Q: What surface of the target does this nanobody cover?

A: It starts on a mostly helical face of a helix-turn-helix domain-containing protein from Marinifilum, where hydrophobic side chains lie among acidic and polar ones. Every structure and outcome here is computed by a predictive model, and none has been checked by experiment.

Q: The target's sequence is: MIIIFIVTKATLGRDLGDHFIASYITLIIYLASIKVVNDSLFFKKSNTAKVPEKYSKSSLNESQKDKILDQLNQMMQNEEYFTNNMASLPNLSKKIGCVSHHVSQVINERLEKSFFEWMAELRVEKAKELLSQNENQNITIEELAERVGYNSKSSFNKAFKKHTSQTPTQFKNSL

The starting nanobody is: DVQLVESGGGLVQPGGSLRLSCAASESSFRFFSMAWYRQGPGEQRELVAVIFSSGNTFYADSVKGRFTISRDNAKNMVYLLMSNLRPEDTAVYYCNRLDSEPWGQGTQVTVSS

The two are predicted to dock like this:
């Protein structure tokens, strides 16, 4: 419907409804842009089958992407980088000796998520483990949030509920 | 979506052993807490064992000392080694991320003489 509306508007000219149509079209383009970003498969498929930009000056080859991913996994597994409350894409990129754009590209393509989404996921997974340990039976939500890298209880609770559909307390009681 | 495929179930005599396998298709598998659950006839699904990304484990009291959960992050596999099986261990066994949906088809384990 919306694509048909856009085509119709382009061919017919305008009248009193142009302000509403322009606002509506802008919203639709924005929503479509969100879908394209979420569908990182589109970008990955053009790397494998099509070569419209095979000579692109900013493209990583698959071996370089594998190396960057390995470095990222080591930082998360060995250093638990995600627990750093100052974690950022520029800081992580500097630590592994890569350009931030390439790091973001690898995360988006290989993990199909943004840097922010990946950090939140890892922090929540660590929180699940901490809540399951006997030595943490009396841990406060504030302490838990801090230990997994959140600056506030509110941000932590939001992320935890988004990823588990439960509060941290509900999760602990369900073990 | 993550696909989880359970296998390795079967018919075994009391005191026997089975090894269940779970194949995951998730590229971030090594960072997830993975679990085995079971559902006996007419029963609710219950947690059996958990393995965290750290390699630490958790077991339900009913299976502690008899079952061993393990993982192979290179192959995206989770295993449940079940030893000294009893008739009450008869159930459909499911693999999943800890406290996640949806559920796979599971693998049937029947312990019967």
């Amino acid at each position: 419907m919306i694509i048909i509306f856009i085509v119709t508007k382009a061919t017919l000219g305008r009248d009193l409804g142009d302000h509403f149509i322009a606002s509506y079209i802008t919203l639709i383009i924005y929503l479509a842009s969100i879908k394209v970003v979420n569908d990182s498969l589109f970008f990955k498929k053009s790397n494998t089958a099509k070569v419209p930009e095979k000579y692109s000056k900013s493209s990583l080859n698959e071996s370089q992407k594998d190396k960057i991913l390995d470095q990222l996994n080591q930082m998360m597994q060995n250093e638990e980088y995600f627990t750093n409350n100052m974690a950022s894409l520029p800081n992580l990129s500097k630590k592994i000796g890569c350009v931030s754009h390439h790091v973001s590209q690898v995360i988006n393509e290989r993990l199909e998520k943004s840097f922010f989404e990946w950090m939140a996921e890892l922090r929540v997974e660590k929180a699940k483990e901490l809540l399951s340990q006997n030595e943490n039976q009396n841990i406060t939500i504030e302490e838990l949030a801090e230990r997994v890298g959140y600056n506030s209880k509110s941000s932590f609770n939001k992320a935890f509920k988004k990823h588990t559909s439960q509060t941290p307390t509900q999760f602990k009681n369900s073990l | 979506d993550v696909q989880l495929v359970e296998s390795g179930g079967g018919l075994v005599q009391p005191g026997g052993s089975l090894r269940l396998s779970c194949a995951a298709s998730e590229s971030s598998f090594r960072f997830f807490s993975m679990a085995w659950y079971r559902q006996g006839p007419g029963e609710q699904r219950e947690l059996v064992a958990v393995i965290f990304s750290s390699g630490n484990t958790f077991y339900a009291d009913s299976v502690k000392g008899r079952f061993t959960i393990s993982r192979d992050n290179a192959k995206n596999m989770v295993y449940l080694l079940m030893s000294n099986l009893r008739p009450e261990d008869t159930a459909v066994y499911y693999c999943n991320r800890l406290d996640s949906e949806p559920w796979g088809q599971g693998t049937q384990v029947t312990v019967s003489s």

Numbering runs sequentially along each chain, without an antibody scheme. Round 1 makes p.Arg30Tyr and p.Phe52Leu in the binder. What happens?

A: Arg30, in CDR1, grazes the target's Asn73 and Gln77, while Phe52, in CDR2, rests against its Glu129 and Ser132. Predicted affinity decreases sharply, and the model finds no reliable placement for the binder. Losing the ring at 52 may matter, but the two substitutions cannot be separated.

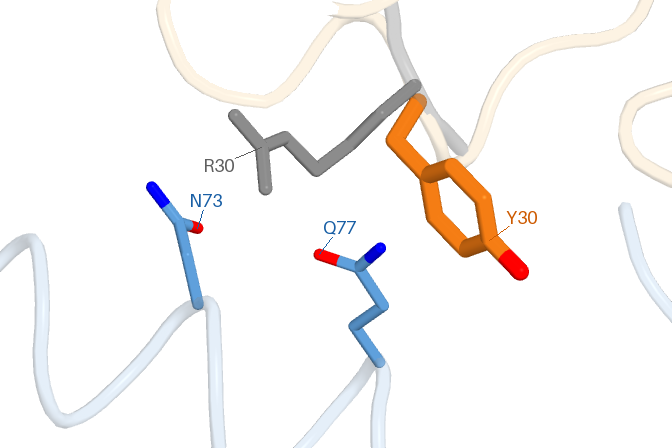
The p.Arg30Tyr site, with the old side chain gray, the new one orange, and target Asn73 and Gln77 blue. These views use one predicted model apiece and draw its polar contacts as dashes; the text follows the consensus of the predictions, so the two can differ.

Q: What about round 2, with p.Phe52Tyr and p.Leu98Tyr?

A: Phe52 lies on target Glu129 and Ser132, and Leu98, in CDR3, meets target Phe171. By the model, this variant is far less likely to bind than the start. Its pose is uncertain. Both side chains grow and gain a hydroxyl, so crowding is one possible cause.

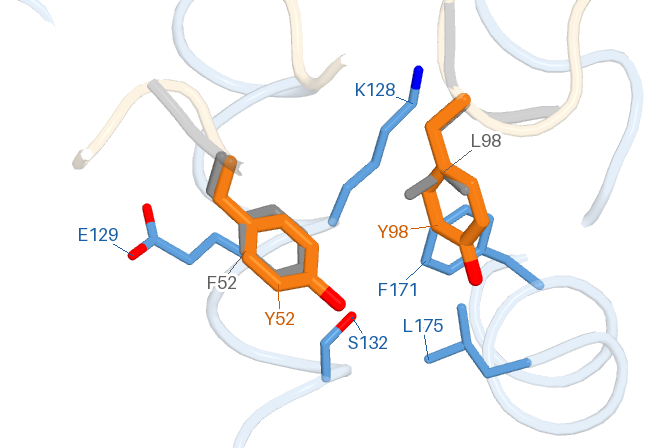
Substitutions p.Phe52Tyr and p.Leu98Tyr, overlaid on the earlier pose beside target Glu129, Ser132 and Phe171.

Q: Round 3 makes p.Phe31His alone. Where does that residue sit?

A: Phe31 reaches from CDR1 into a patch formed by the target's Asn73, Met76, Gln77, Trp118 and Leu122. With histidine, predicted affinity decreases, and no dependable pose emerges. A smaller, more polar ring probably suits the hydrophobic part of that patch less well.

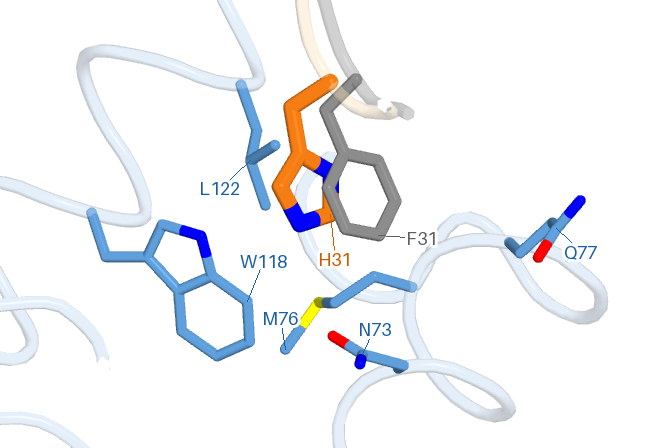
Substitution p.Phe31His, overlaid on the earlier pose among target Met76, Trp118 and Leu122.

Q: How do p.Phe32Leu and p.Ser100Gly fare in round 4?

A: Phe32, in CDR1, leans on target Glu121 and Glu125, whereas Ser100, in CDR3, has no consistent contact. Predicted affinity increases, making this the best design so far, and both substitutions carry forward. Leu32 touches the same glutamates, Gly100 still has no steady partner, and the backbone of binder Leu98 gains a hydrogen bond to target Lys128. A smaller side chain or a more flexible loop might let CDR3 settle, but neither substitution can take the credit alone.

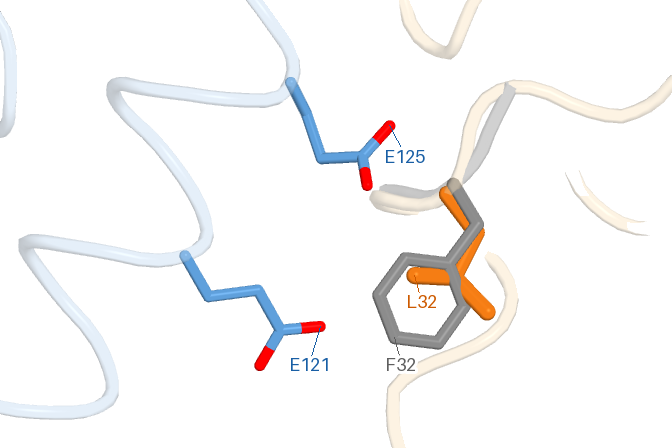
Substitution p.Phe32Leu beside target Glu121 and Glu125.

Q: Round 5 brings p.Leu98Ile and p.Asp99Asn. What do they do?

A: Both original CDR3 residues touch target Phe171, and Leu98 also has its backbone bond to Lys128. The model rates the variant less likely to bind than the best design so far. The pose moves: Ile98 keeps Phe171 but loses the backbone bond, and Asn99 trades Phe171 for hydrogen bonds to target Gln166 and Ser174. The new bonds apparently do not repay those losses.

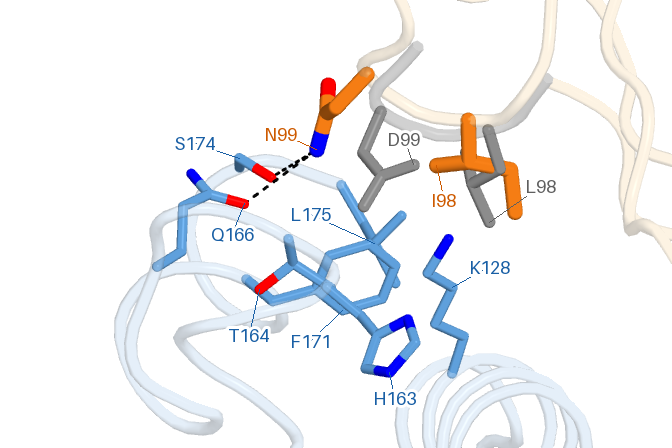
Substitutions p.Leu98Ile and p.Asp99Asn near target Lys128, Gln166, Phe171 and Ser174.

Q: And p.Phe31Leu with p.Ser33Arg, in round 6?

A: Phe31 occupies the patch around target Met76, and Ser33, also in CDR1, hydrogen-bonds to target Glu125 through both backbone and side chain. There is a large decrease in predicted affinity, with no trustworthy pose. Arginine complements glutamate in charge but may be too long here, and leucine may underfill the patch.

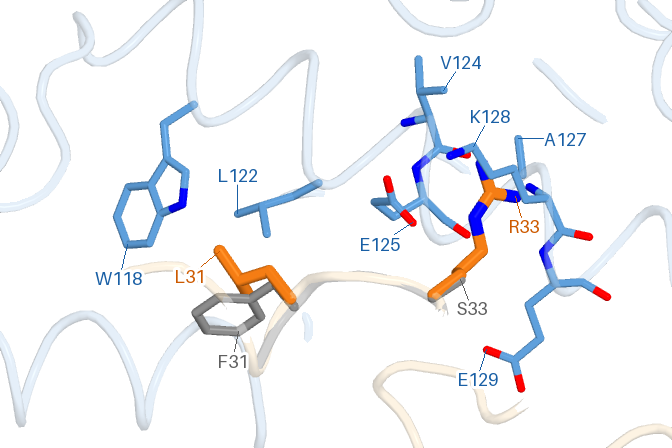
Substitutions p.Phe31Leu and p.Ser33Arg, overlaid on the earlier pose near target Trp118, Leu122 and Glu125.

Q: What comes of p.Arg30Glu and p.Leu32Asn in round 7?

A: Arg30 now rests on target Asn73, and Leu32 on Glu121 and Glu125. Binding becomes much less likely, by the model, which cannot place the nanobody with confidence. Added negative charge near an acidic surface could be responsible, as could the loss of leucine's nonpolar packing.

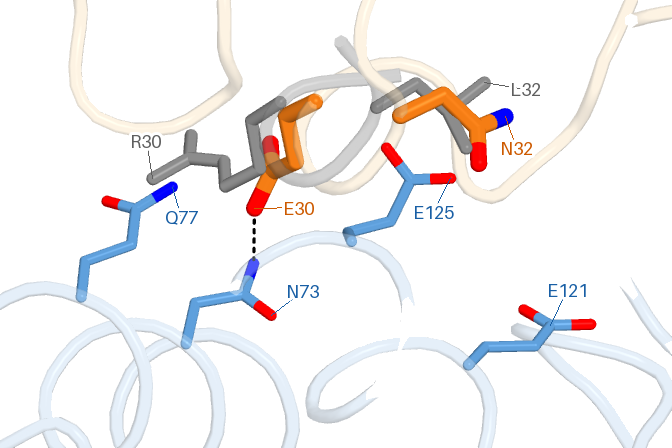
Substitutions p.Arg30Glu and p.Leu32Asn with target Asn73, Gln77, Glu121 and Glu125.

Q: Round 8 is p.Asp99Ala. What is the effect?

A: Asp99 lies against the ring of target Phe171. Predicted affinity increases greatly, and Ala99 joins Leu32 and Gly100 in the best design so far. Alanine contacts both Thr164 and Phe171 on the target, and binder Leu98 now also presses against Lys128. A methyl group probably suits this spot better than a carboxylate, which is costly to shield from water.

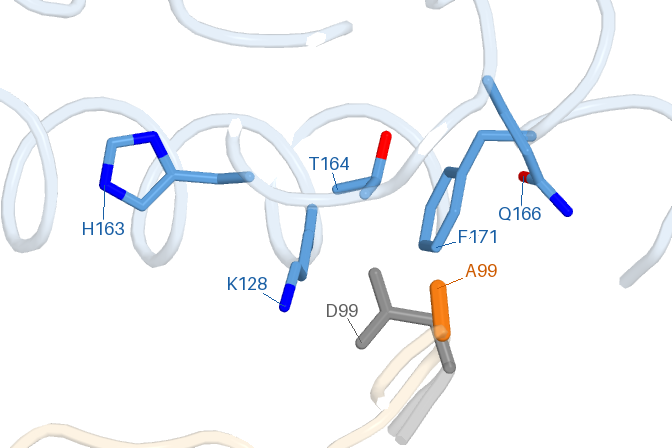
Substitution p.Asp99Ala near target Lys128, Thr164 and Phe171.

Q: What does p.Glu101Gly do in round 9?

A: Glu101, in CDR3, has no lasting contact with the target. Replacing it decreases predicted affinity steeply. Glycine has no such contact either, but the binder shifts: its Ser27 leaves target Leu111, and its Glu26 moves away from the like-charged target Glu121. Direct contacts do not explain the result, though Glu101 may support the loop's shape.

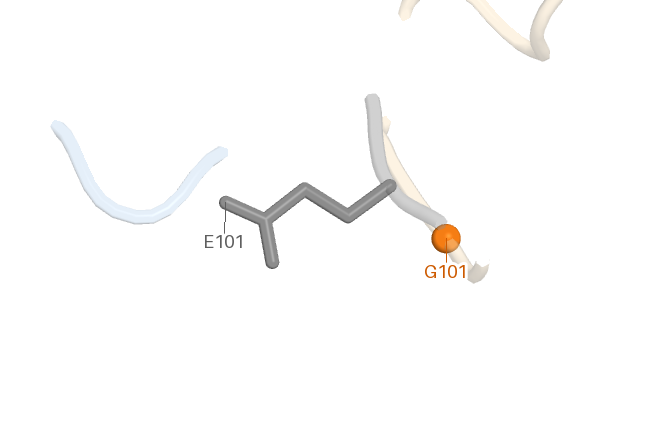
Substitution p.Glu101Gly, with no target residue near enough to draw.

Q: Round 10 makes p.Ser54Lys. How does that go?

A: Ser54, in CDR2, hydrogen-bonds to target Glu129. The lysine variant is far less likely to bind, by the model. In an altered pose, Lys54 bonds to the backbone of target Gln77 instead, and binder Asn56 loses its own hydrogen bond to Glu129. Lysine seems too long to preserve this arrangement, despite its complementary charge.

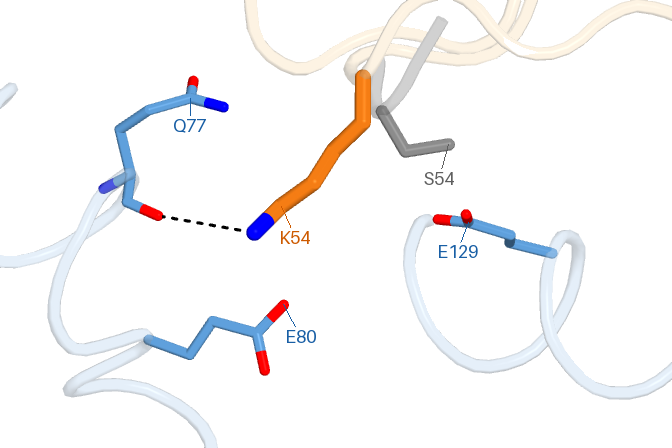
Substitution p.Ser54Lys with target Gln77, Glu80 and Glu129.

Q: And p.Ser54Leu, in round 11?

A: This replaces the same serine bonded to target Glu129, and predicted affinity again decreases sharply. Leu54 lies against target Gln77, and its side chain cannot form a hydrogen bond. Together, the two variants suggest that this position needs a short polar group facing Glu129.

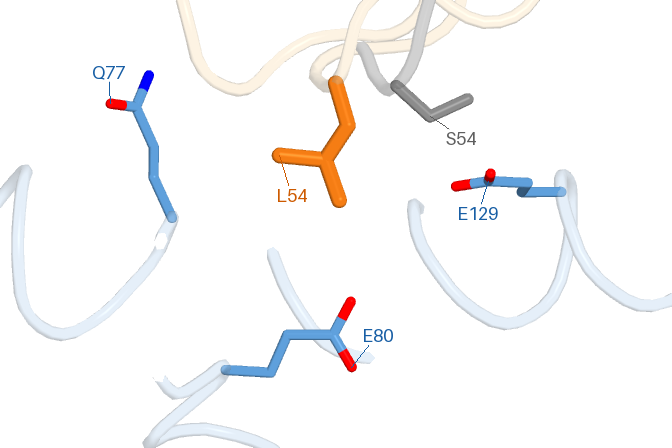
Substitution p.Ser54Leu with target Gln77, Glu80 and Glu129.

Q: Round 12 takes p.Phe52Tyr by itself. What follows?

A: Phe52 sits against target Glu129 and Ser132. Adding the hydroxyl decreases predicted affinity. Tyr52 keeps both contacts and even gains a hydrogen bond to Ser132, so the contacts offer no clear explanation. Perhaps partly burying the hydroxyl costs more than the bond returns.

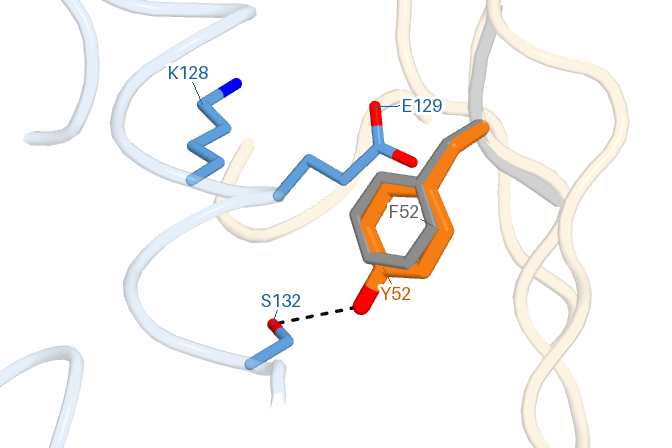
Substitution p.Phe52Tyr beside target Lys128, Glu129 and Ser132.

Q: What about p.Ser33Lys in round 13?

A: Ser33 holds target Glu125 through its backbone and hydroxyl. The model finds binding far less likely with lysine and gives no reliable pose. As with the earlier arginine, a long cationic side chain probably cannot fit where serine approaches so closely.

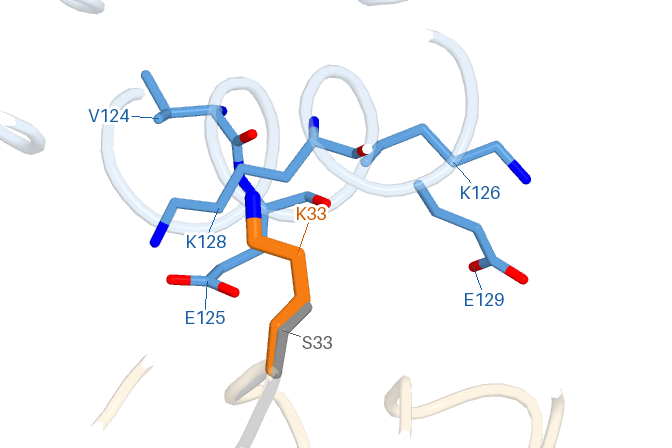
Substitution p.Ser33Lys, overlaid on the earlier pose near target Glu125, Lys128 and Glu129.

Q: Round 14 makes p.Phe58Ile. How does it fare?

A: Phe58, in CDR2, only brushes target Leu175. Predicted affinity increases, and Ile58 is carried into the best design so far. Isoleucine just grazes target Ser132, and such light contacts at the rim do not account for the gain.

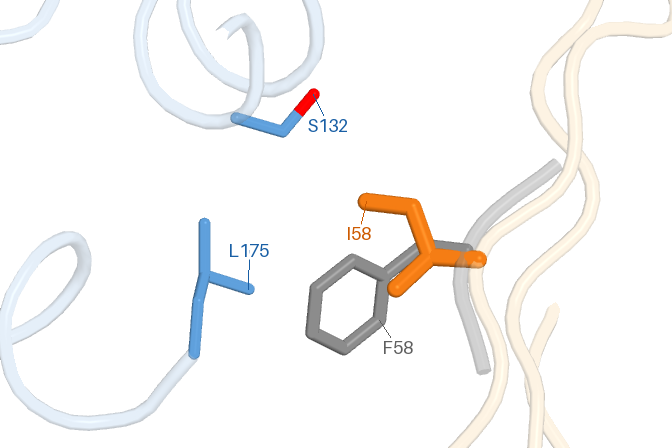
Substitution p.Phe58Ile with target Ser132 and Leu175.

Q: Round 15 pairs p.Phe31Thr with p.Phe52His. What is the result?

A: At this stage, Phe31 touches target Asn73, Met76, Gln77 and Leu122, while Phe52 touches Lys128, Glu129 and Ser132. The pair causes a large decrease in predicted affinity and leaves the pose unresolved. Both positions become smaller and more polar, so lost packing at either could be the cause.

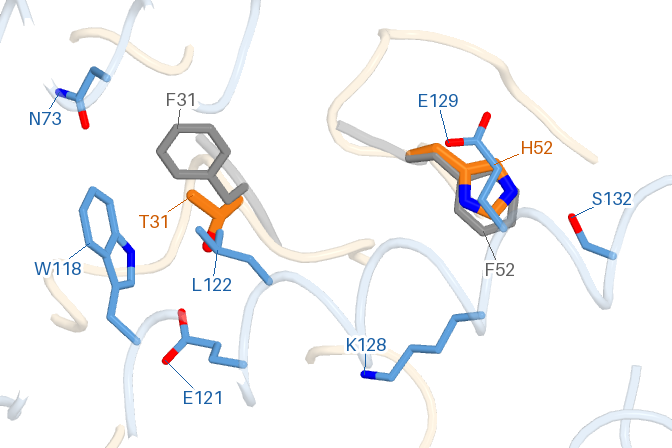
Substitutions p.Phe31Thr and p.Phe52His, overlaid on the earlier pose near target Asn73, Leu122, Glu129 and Ser132.

Q: What happens with p.Phe31Glu in round 16?

A: Phe31 covers that same target patch around Met76 and Leu122. With glutamate, the design is much less likely to bind, by the model. Glu31 touches target Leu122 and hydrogen-bonds to Trp118, but sits near the negative Glu121. Elsewhere, binder Ser27 moves its hydrogen bond from the backbone of target Arg110 to that of Leu111, Arg30 gains contact with target Asn73, and Ala99 loses target Thr164. Charge repulsion and reduced hydrophobic packing probably both contribute.

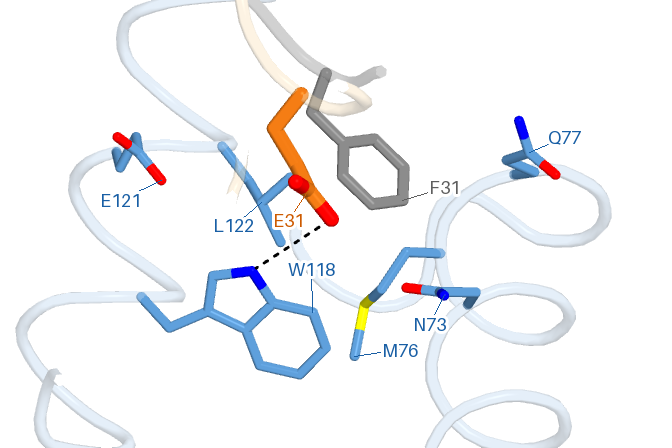
Substitution p.Phe31Glu among target Trp118, Glu121 and Leu122.

Q: And round 17, with p.Ile58His and p.Ala99Asn?

A: Ile58 skims target Ser132, and Ala99 nestles against Thr164 and Phe171. Predicted affinity decreases. His58 lightly touches target Leu175, while Asn99 keeps Phe171, loses Thr164 and hydrogen-bonds to Gln166. Binder Arg30 and Phe31 gain contacts with target Asn73 and Trp118, respectively. The result fits a preference for a small nonpolar residue at 99, although histidine may share the blame.

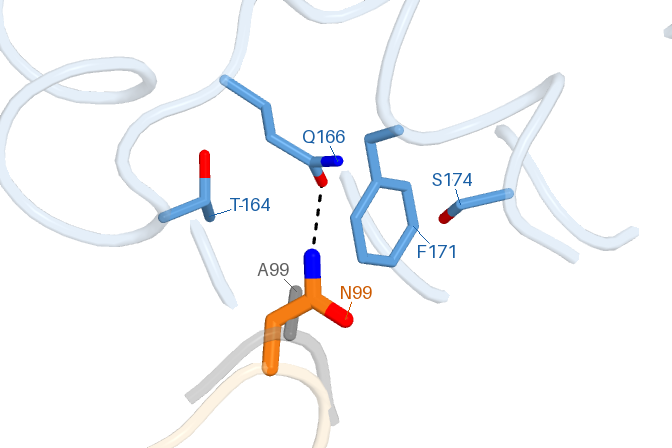
Substitution p.Ala99Asn near target Thr164, Gln166 and Phe171.

Q: Round 18 makes p.Phe31Val and p.Leu32Gly. What do they do?

A: Phe31 lies on the target's Met76 and Leu122 patch, and Leu32 on its Glu121 and Glu125. Modelled affinity decreases markedly, and no convincing pose appears. Shrinking both neighbours probably removes much of CDR1's packing surface, and glycine may also loosen the loop.

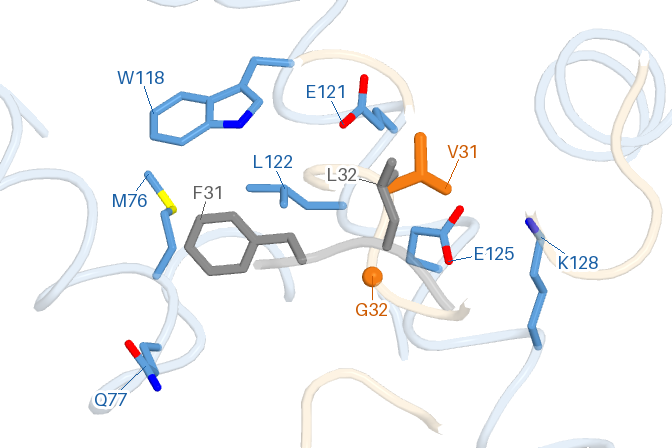
Substitutions p.Phe31Val and p.Leu32Gly, overlaid on the earlier pose near target Met76, Glu121, Leu122 and Glu125.

Q: Which design is best overall?

A: The one from round 14, carrying p.Phe32Leu, p.Phe58Ile, p.Asp99Ala and p.Ser100Gly. By the model, it is far more likely to bind than the start, and its interface is predicted with confidence.

Its sequence is: DVQLVESGGGLVQPGGSLRLSCAASESSFRFLSMAWYRQGPGEQRELVAVIFSSGNTIYADSVKGRFTISRDNAKNMVYLLMSNLRPEDTAVYYCNRLAGEPWGQGTQVTVSS

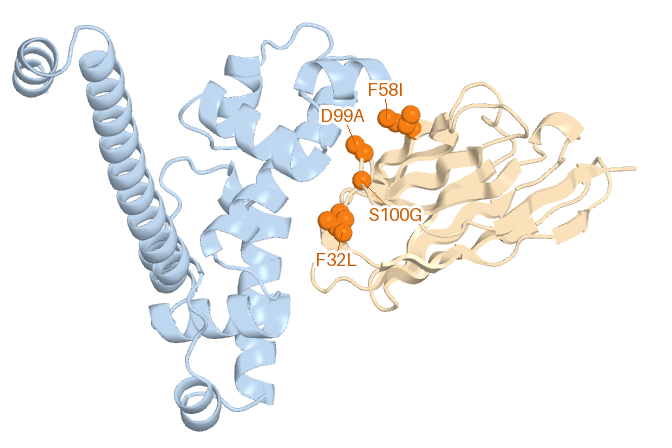
The whole final complex, with the target pale blue, the binder pale orange, and side chains that differ from the start as orange spheres.

Q: What does this target want from a binder?

A: In CDR1, the predictions favor a large nonpolar ring at 31 against the target's Met76 and Leu122, leucine at 32 beside its Glu121, and serine at 33 bonded to its Glu125. Binder Glu26 adds a salt bridge to target Lys113, and Ser27 a hydrogen bond to the backbone of target Arg110, though neither is varied.

In CDR2, they favor phenylalanine at 52 and short polar residues, Ser54 and the unvaried Asn56, around target Glu129, with isoleucine at 58 on the rim. In CDR3, they favor Leu98 and a small nonpolar residue at 99 against target Phe171, with Glu101 retained. Gly100 and Leu32 arrive together, so their separate benefits are unknown.

The predictions argue against smaller or polar residues at 31, a carboxylate at 99, and long side chains at 33 or 54, even when their charge complements the target. Here they tend to reward close fit over extra side-chain hydrogen bonds.